# Nanobody recognition of an iron-molybdenum cofactor biosynthesis domain

The target, a dinitrogenase iron-molybdenum cofactor biosynthesis domain-containing protein from Geobacteraceae: MELRVAVASSDGIVVDQHFGRAERFGIYRFTGGNWQHLEDRFSRPACAGQEHDDGPLERTADLISDCRGVAVSRLGSGAIDLLISRRIFPFVLELPVPEALAVLQNSKLLTRFINQ

The starting nanobody: QVQLQESGGGLVQAGDSLRLSCAASGRTYSIGSMGWFRQAPGKEREFVAGILIGDDITHYADFVKGRFTISRDNVKNTVYLQMNSLKPEDTAVYYCAALDFVTSRWEPEDLDYWGQGTQVTVSS

Predicted structure:
Amino acid sequence: MELRVAVASSDGIVVDQHFGRAERFGIYRFTGGNWQHLEDRFSRPACAGQEHDDGPLERTADLISDCRGVAVSRLGSGAIDLLISRRIFPFVLELPVPEALAVLQNSKLLTRFINQ
Amino acid sequence: QVQLQESGGGLVQAGDSLRLSCAASGRTYSIGSMGWFRQAPGKEREFVAGILIGDDITHYADFVKGRFTISRDNVKNTVYLQMNSLKPEDTAVYYCAALDFVTSRWEPEDLDYWGQGTQVTVSS
């Protein structure tokens, strides 16, 4: 089983997006000790004047439901509960993408998904 | 690598207060959550309090009942546990712990980093 993670980045270079406002997620997989960029996924901002606070966040979580980790620059309390319940573990990092991915690969919990 | 060092444990009497400190060193920029667990003799390690780094959202075990407060010093990479109204049943080894990810669930098996522990003994 491969480990996939999502990175909220406006330009693919730096983790710079709030989860609730992110429009672009880079998807990476970890195989053979290295990260490989698979694709970018695009979403509408969850906070863009919706009648329901939770519906747009659920849509964003669904977009990355195959990922076990997500790196964002900011995260609200409602998103934390949602992501943890979906077993998508959030990392709050404002770093260049390679450095953020290095943090994710060191996670004890995420590395359990690599070894399955 | 992140290393955690607890301090502030000791022997106190019931009703007293005690403040525990946990200093983080190493690659501390990656830490998303820090917290405290405790283990009494013959019991399993249990969650006490946690704090999310950045926005400082806090979580407490039910047994705390407002007696303990977790806080942190933004500058020193240090987390504190203020323990008030201590009871003999609070006697335990208190462990600092940390995660790289931000969590609303504090499971011992998921923790990335652990300190060595500091003994708190509360006599009546």

The site on the target comprises strand residues Phe89 to Leu93, helical residues including Ile80, Asp81, Ile84, Val103, Leu109 and Arg112, and loop residues Leu75, Leu95 and Ser107. All structures here are computed, and each outcome is a prediction drawn from the modelled interface rather than a measurement.

Numbering runs sequentially along each chain, not by an antibody scheme. Mutations are always in the nanobody, and the residues they contact are the target's. Each variant is compared with the baseline, the best design so far.

## The aromatic patch and the Arg112 edge

Ser30Asp, Leu52His and Phe101Tyr together give a predicted loss. Tyr101 keeps the phenylalanine's contacts with Phe89, Phe91 and Leu109 and adds Ile84, while His52 settles against Ile80. Asp30, however, nearly leaves Val103, and the nanobody's Tyr29 loses Leu95. A carboxylate may be a poor neighbour for these nonpolar side chains.

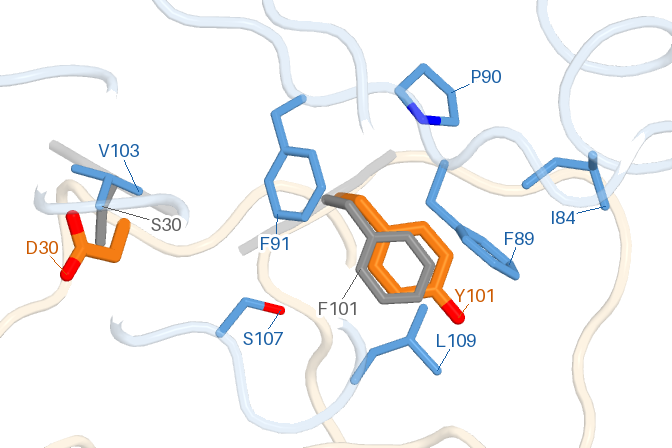
Phe101Tyr and Ser30Asp near target Phe89, Phe91 and Val103, with old side chains gray, new ones orange and target residues blue. These views use one predicted model apiece and draw its polar contacts as dashes; the discussion ignores those that don't recur across predictions.

With Arg105Val, Asp110Tyr and Asp112His, the prediction is a loss. Val105 still meets Ile84, and His112 moves a backbone hydrogen bond from Lys108 to Leu109. The likeliest cost is at position 110, where tyrosine gives up the salt bridge to Arg112 for only glancing contacts.

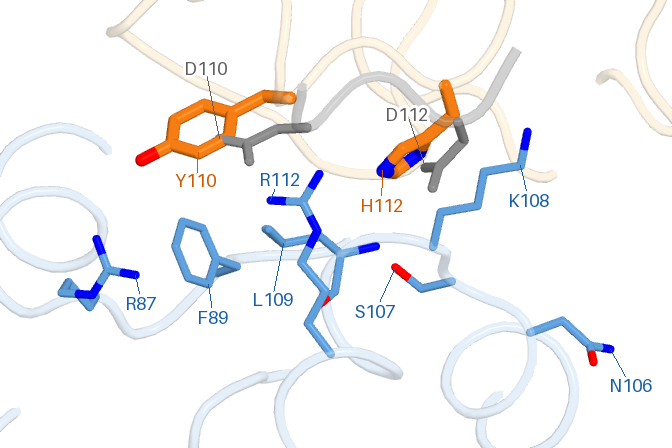
Asp112His and Asp110Tyr beside target Lys108, Leu109 and Arg112.

## CDR1 and the centre of CDR3

Combining Ser30Tyr with Ile57Gln brings a predicted loss. The new ring reaches beyond Val103 to Leu93 and Leu95, but its neighbour Tyr29 loses Leu95, so one contact is merely traded. In CDR2, Gln57 only brushes Ser77, against which isoleucine rests.

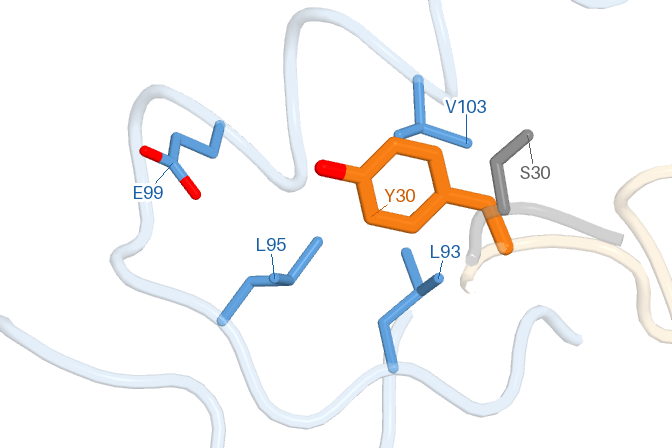
Ser30Tyr near target Leu93, Leu95 and Val103.

Asp100Asn, Ser104Tyr and Leu111Tyr produce a large predicted loss, with no reliable binding arrangement. In the baseline, Asp100 lies against Phe91 and Val103, Ser104 hydrogen-bonds to Asp81, and Leu111 grazes Lys108. Two added rings may crowd CDR3, though no modelled contacts can confirm this.

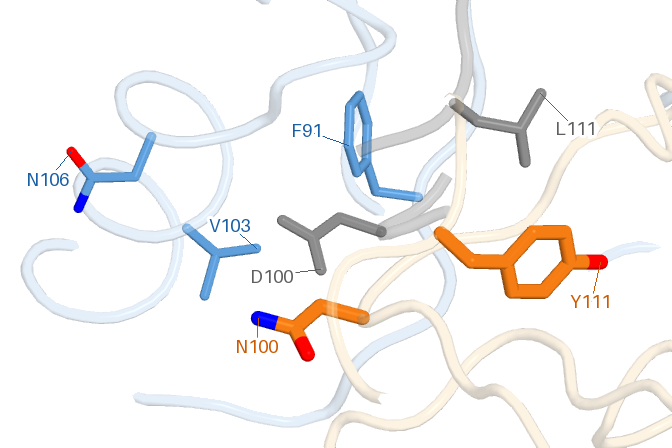
Asp100Asn and Leu111Tyr, with target Phe91, Val103 and Asn106.

For Tyr29Phe, Ser30Tyr and Arg105Ile, the result is a large predicted loss. The original residues touch Leu95, Val103 and Ile84 respectively. All three replacements could in principle suit nonpolar partners, yet the complex cannot be modelled with confidence, and the cause stays open.

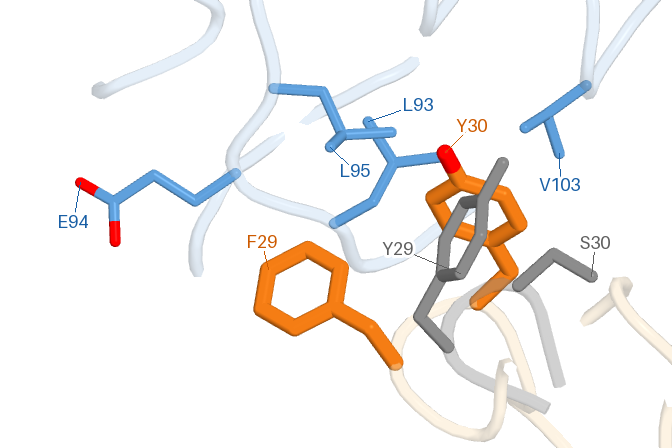
Ser30Tyr and Tyr29Phe near target Leu93, Leu95 and Val103.

A variant carrying Ile57Leu, Val102Tyr and Asp110Leu shows a predicted loss. In the CDR3 centre, Tyr102 preserves the backbone hydrogen bond to Pro90 and adds Leu75 to its partners Ile80 and Val92. But Leu57 slips from Ser77, and Leu110 has no lasting contact. Again a loss accompanies removal of the salt bridge to Arg112, suggesting that the charge matters.

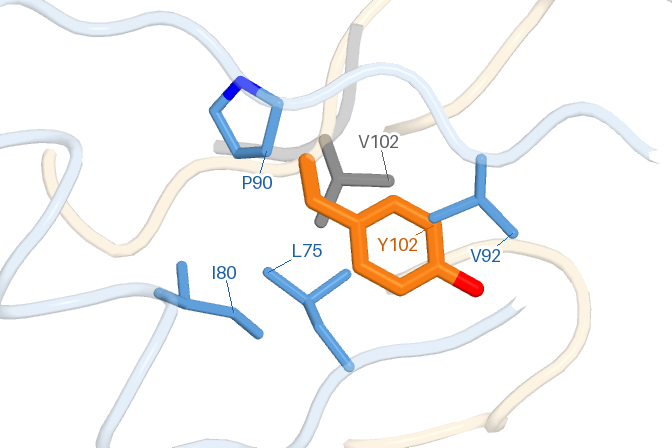
Val102Tyr among target Leu75, Ile80, Pro90 and Val92.

Ser30Tyr, Asp55Ala and Ser104Ala lead to a large predicted loss and no dependable placement. Asp55 only skims Leu75 in the baseline, while Ala104 lacks the hydroxyl that bonds to Asp81. Every variant with Tyr30 has fared worse, although the ring is never tested alone.

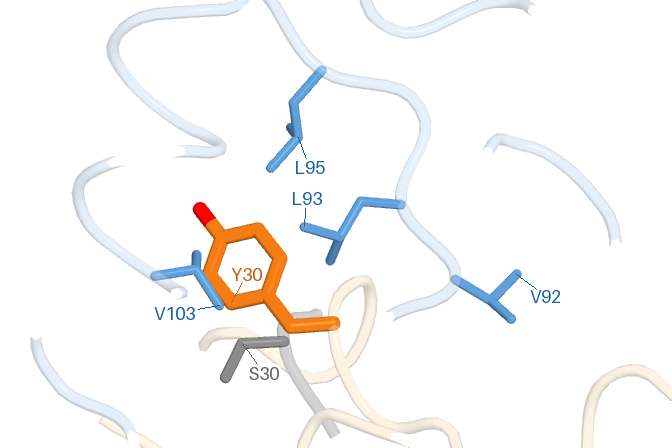
Ser30Tyr with target Val92, Leu93, Leu95 and Val103.

Pairing Thr103Trp with Leu111Tyr yields a large predicted loss, again without a trustworthy complex. The original threonine lightly touches Ile80 and Ile84, as the leucine does Lys108. Light contact need not mean spare room, and these rings may disturb the shape of the loop.

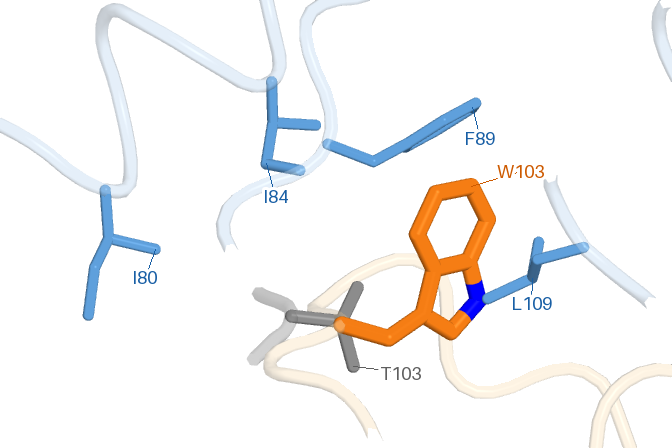
Thr103Trp near target Ile80, Ile84 and Phe89.

## The strand and its flanking helices

Ser30Ile, Gly54Arg and Leu111Ile deliver a predicted gain and become the baseline. Ile30 touches Leu93 as well as Val103, plausibly because a compact hydrocarbon suits this patch. Arg54 reaches Val92, where glycine makes no steady contact, although the nanobody's Val102 lets go of that residue. Ile111 remains marginal at Lys108. The credit cannot be divided among the three.

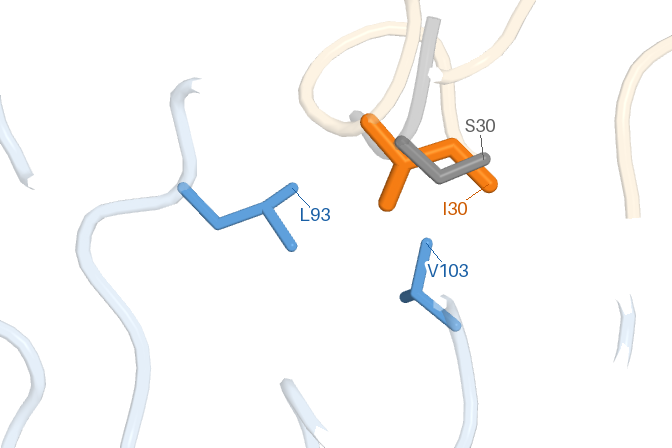
Ser30Ile against target Leu93 and Val103.

Tyr29Ile, Ser104Leu and Ile111Phe result in a large predicted loss. They remove the ring that rests on Leu95 and the hydroxyl that bonds to Asp81, and add bulk near Lys108. With no confident model, the contacts cannot show which matters.

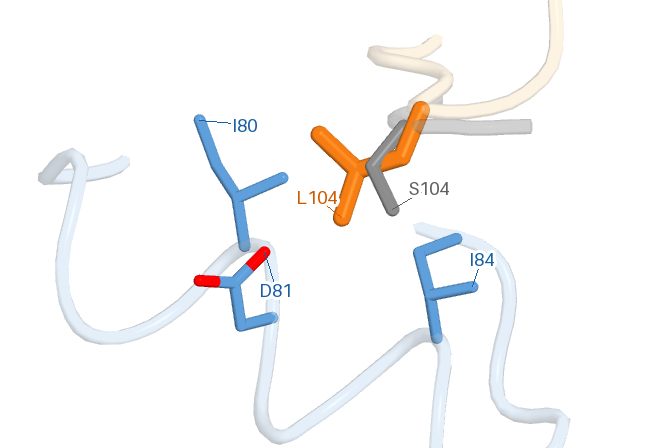
Ser104Leu beside target Ile80, Asp81 and Ile84.

From Asp100Tyr, Thr103Asp and Arg105Ile comes a predicted gain, and all three are carried forward. Tyr100 retains Phe91 and Val103 and extends to Asn106 and Ser107. An aromatic ring probably suits this partly nonpolar surface better than a carboxylate does. Asp103 hardly touches the target, and Ile105 takes over arginine's contact with Ile84. Arg105Ile also belongs to an earlier large loss, so a mutation's companions clearly matter.

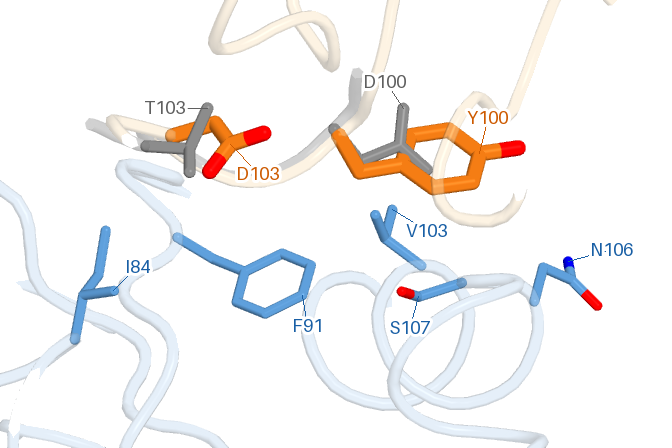
Asp100Tyr and Thr103Asp with target Ile84, Phe91, Val103, Asn106 and Ser107.

The pair Ile105Val and Ile111Glu incurs a large predicted loss, leaving the nanobody's position uncertain. Valine shortens the side chain facing Ile84. Glutamate might seem a partner for Lys108, but the isoleucine it replaces scarcely meets that lysine and may instead help support the loop.

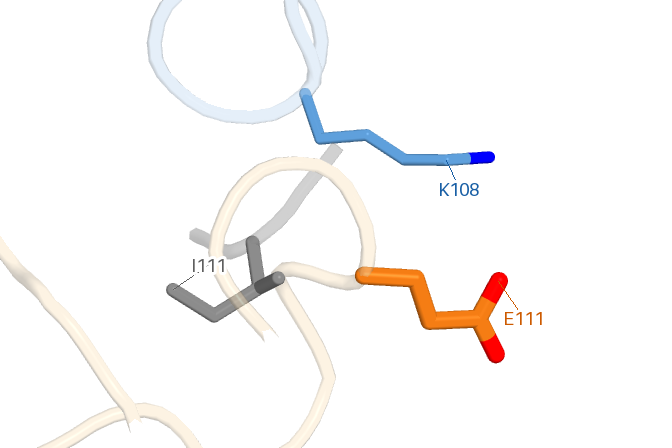
Ile111Glu near target Lys108.

## The Phe89, Phe91 and Leu109 cluster

Phe101Leu with Asp112Glu registers a large predicted loss, and no convincing complex forms. Leucine offers this cluster less surface than a flat ring, and the longer glutamate may misplace the hydrogen bond to the Lys108 backbone. Either conservative change could be responsible.

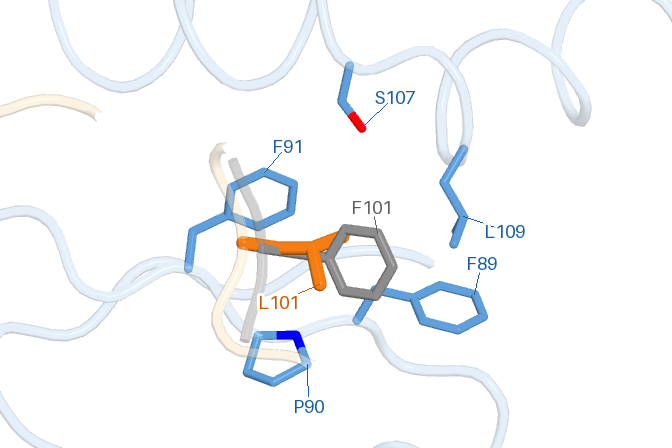
Phe101Leu among target Phe89, Phe91 and Leu109.

The outcome of Ile30Leu, Arg54Ile and Phe101Lys is a large predicted loss. Leu30 keeps Val103, Ile54 touches Leu75 as well as Val92, and Lys101 meets the same cluster as phenylalanine, while the nanobody's Ser104 loses its bond to Asp81. Similar contacts can conceal different chemistry: a charged amine among nonpolar side chains is probably costly.

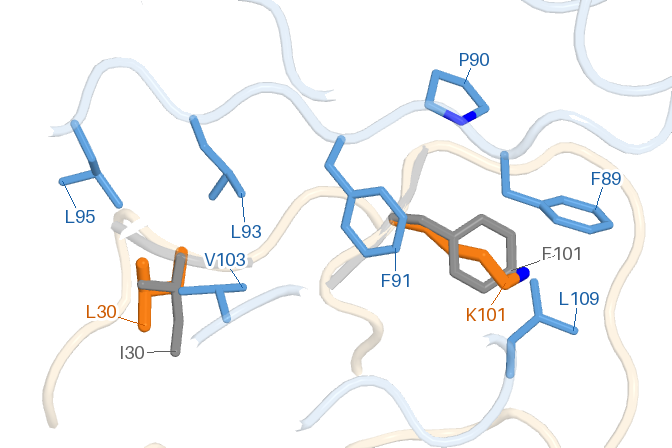
Phe101Lys and Ile30Leu near target Phe89, Phe91, Val103 and Leu109.

## The Val92 backbone and the CDR3 contacts

Ile31Leu and Gly32Asn make a predicted gain and join the baseline. Neither original residue contacts the target steadily, nor does Leu31. Asn32, however, lies against Val92 and hydrogen-bonds to its backbone, and the nanobody's Val102 gains side-by-side contact with Pro90. An amide suits the exposed backbone of a strand, making Asn32 the likelier contributor.

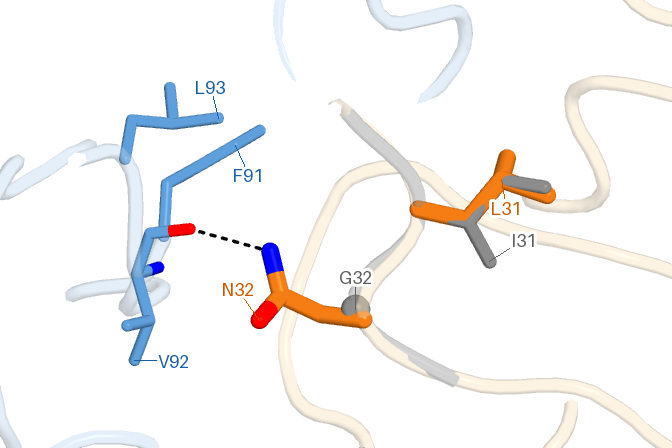
Gly32Asn and Ile31Leu beside target Phe91, Val92 and Leu93.

Tyr29Phe, Ser104Leu and Ile105Leu leave the prediction essentially unchanged, and the baseline stays. Phe29 keeps Leu95, and Leu105 keeps Ile84. Leu104 exchanges the hydrogen bond for packing against Ile80, Asp81 and Ile84, while the nanobody's Ile57 and Glu109 lose their partners. Despite the earlier losses, Ser104 is therefore replaceable in this setting, perhaps because packing compensates.

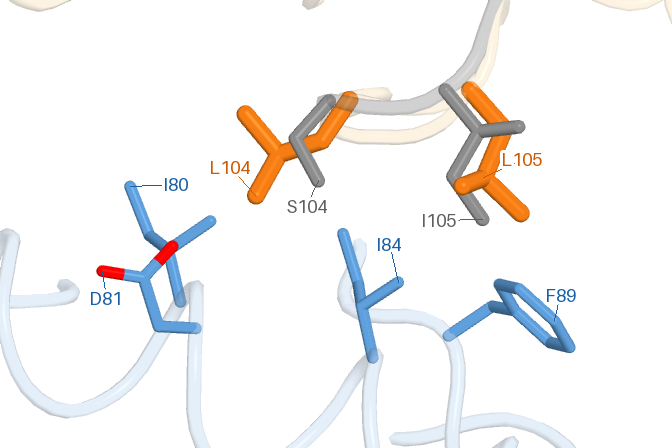
Ser104Leu and Ile105Leu against target Ile80, Asp81 and Ile84.

Tyr100Gln, Phe101Leu and Ile111Phe amount to a predicted loss. Gln100 no longer reaches Asn106 or Ser107, and the nanobody's Tyr29 loses Leu95. Leu101 holds the cluster and adds Leu110, and Phe111 makes a backbone hydrogen bond to Lys108. These additions apparently fail to offset the removal of both rings at positions 100 and 101.

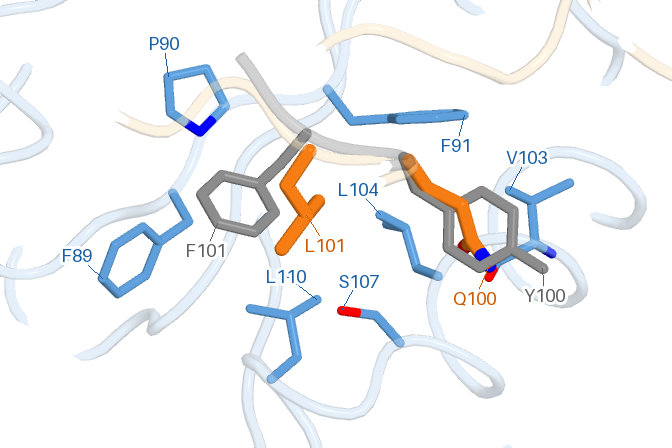
Phe101Leu and Tyr100Gln with target Phe89, Phe91, Val103, Ser107 and Leu110.

Arg54Ser and Tyr100Val give a large predicted loss. In this baseline Arg54 both rests on Val92 and hydrogen-bonds to its backbone, and the short serine does neither. Val100 keeps Phe91, Val103 and Ser107 but misses Asn106. Reach seems to matter, at one position or both.

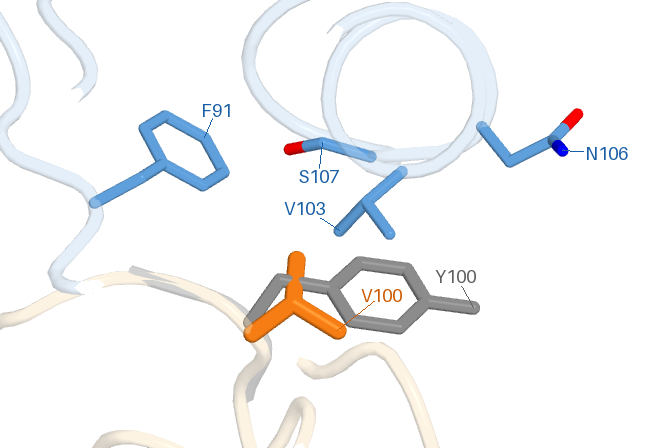
Tyr100Val near target Phe91, Val103, Asn106 and Ser107.

## The complete interface

The best design carries Ser30Ile, Ile31Leu, Gly32Asn, Gly54Arg, Asp100Tyr, Thr103Asp, Arg105Ile and Leu111Ile. It shows a large predicted gain over the start, with a confidently modelled interface.

Its sequence: QVQLQESGGGLVQAGDSLRLSCAASGRTYILNSMGWFRQAPGKEREFVAGILIRDDITHYADFVKGRFTISRDNVKNTVYLQMNSLKPEDTAVYYCAALYFVDSIWEPEDIDYWGQGTQVTVSS

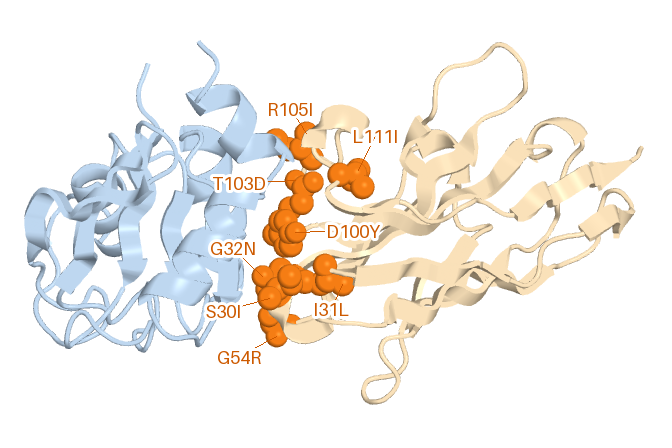
The final complex, with the target pale blue, the nanobody pale orange and side chains that differ from the start as orange spheres.

The predictions favor an aromatic centre in CDR3, with Tyr100 spanning the target's Phe91, Val103, Asn106 and Ser107, and Phe101 against Phe89, Phe91 and Leu109. Nonpolar side chains surround it: Tyr29 on Leu95, Ile30 on Val103, Ile57 on Ser77, Val102 on Leu75 and Ile80, and Ile105 on Ile84.

The favored polar contacts run largely to the target's backbone, from the nanobody's Asn32 and Arg54 to Val92, from Val102 to Pro90, and from Asp112 to Lys108. An acidic residue at position 110 pairs with the target's Arg112, while position 104 can face Asp81 with serine or, in one setting, leucine.

The predictions disfavor replacing the nanobody's Phe101 or Asp110, shrinking Arg54 or Tyr100, placing tyrosine or aspartate at position 30, and putting rings or a negative charge at position 111. Since every variant combines mutations, these preferences are inferences from groups of changes.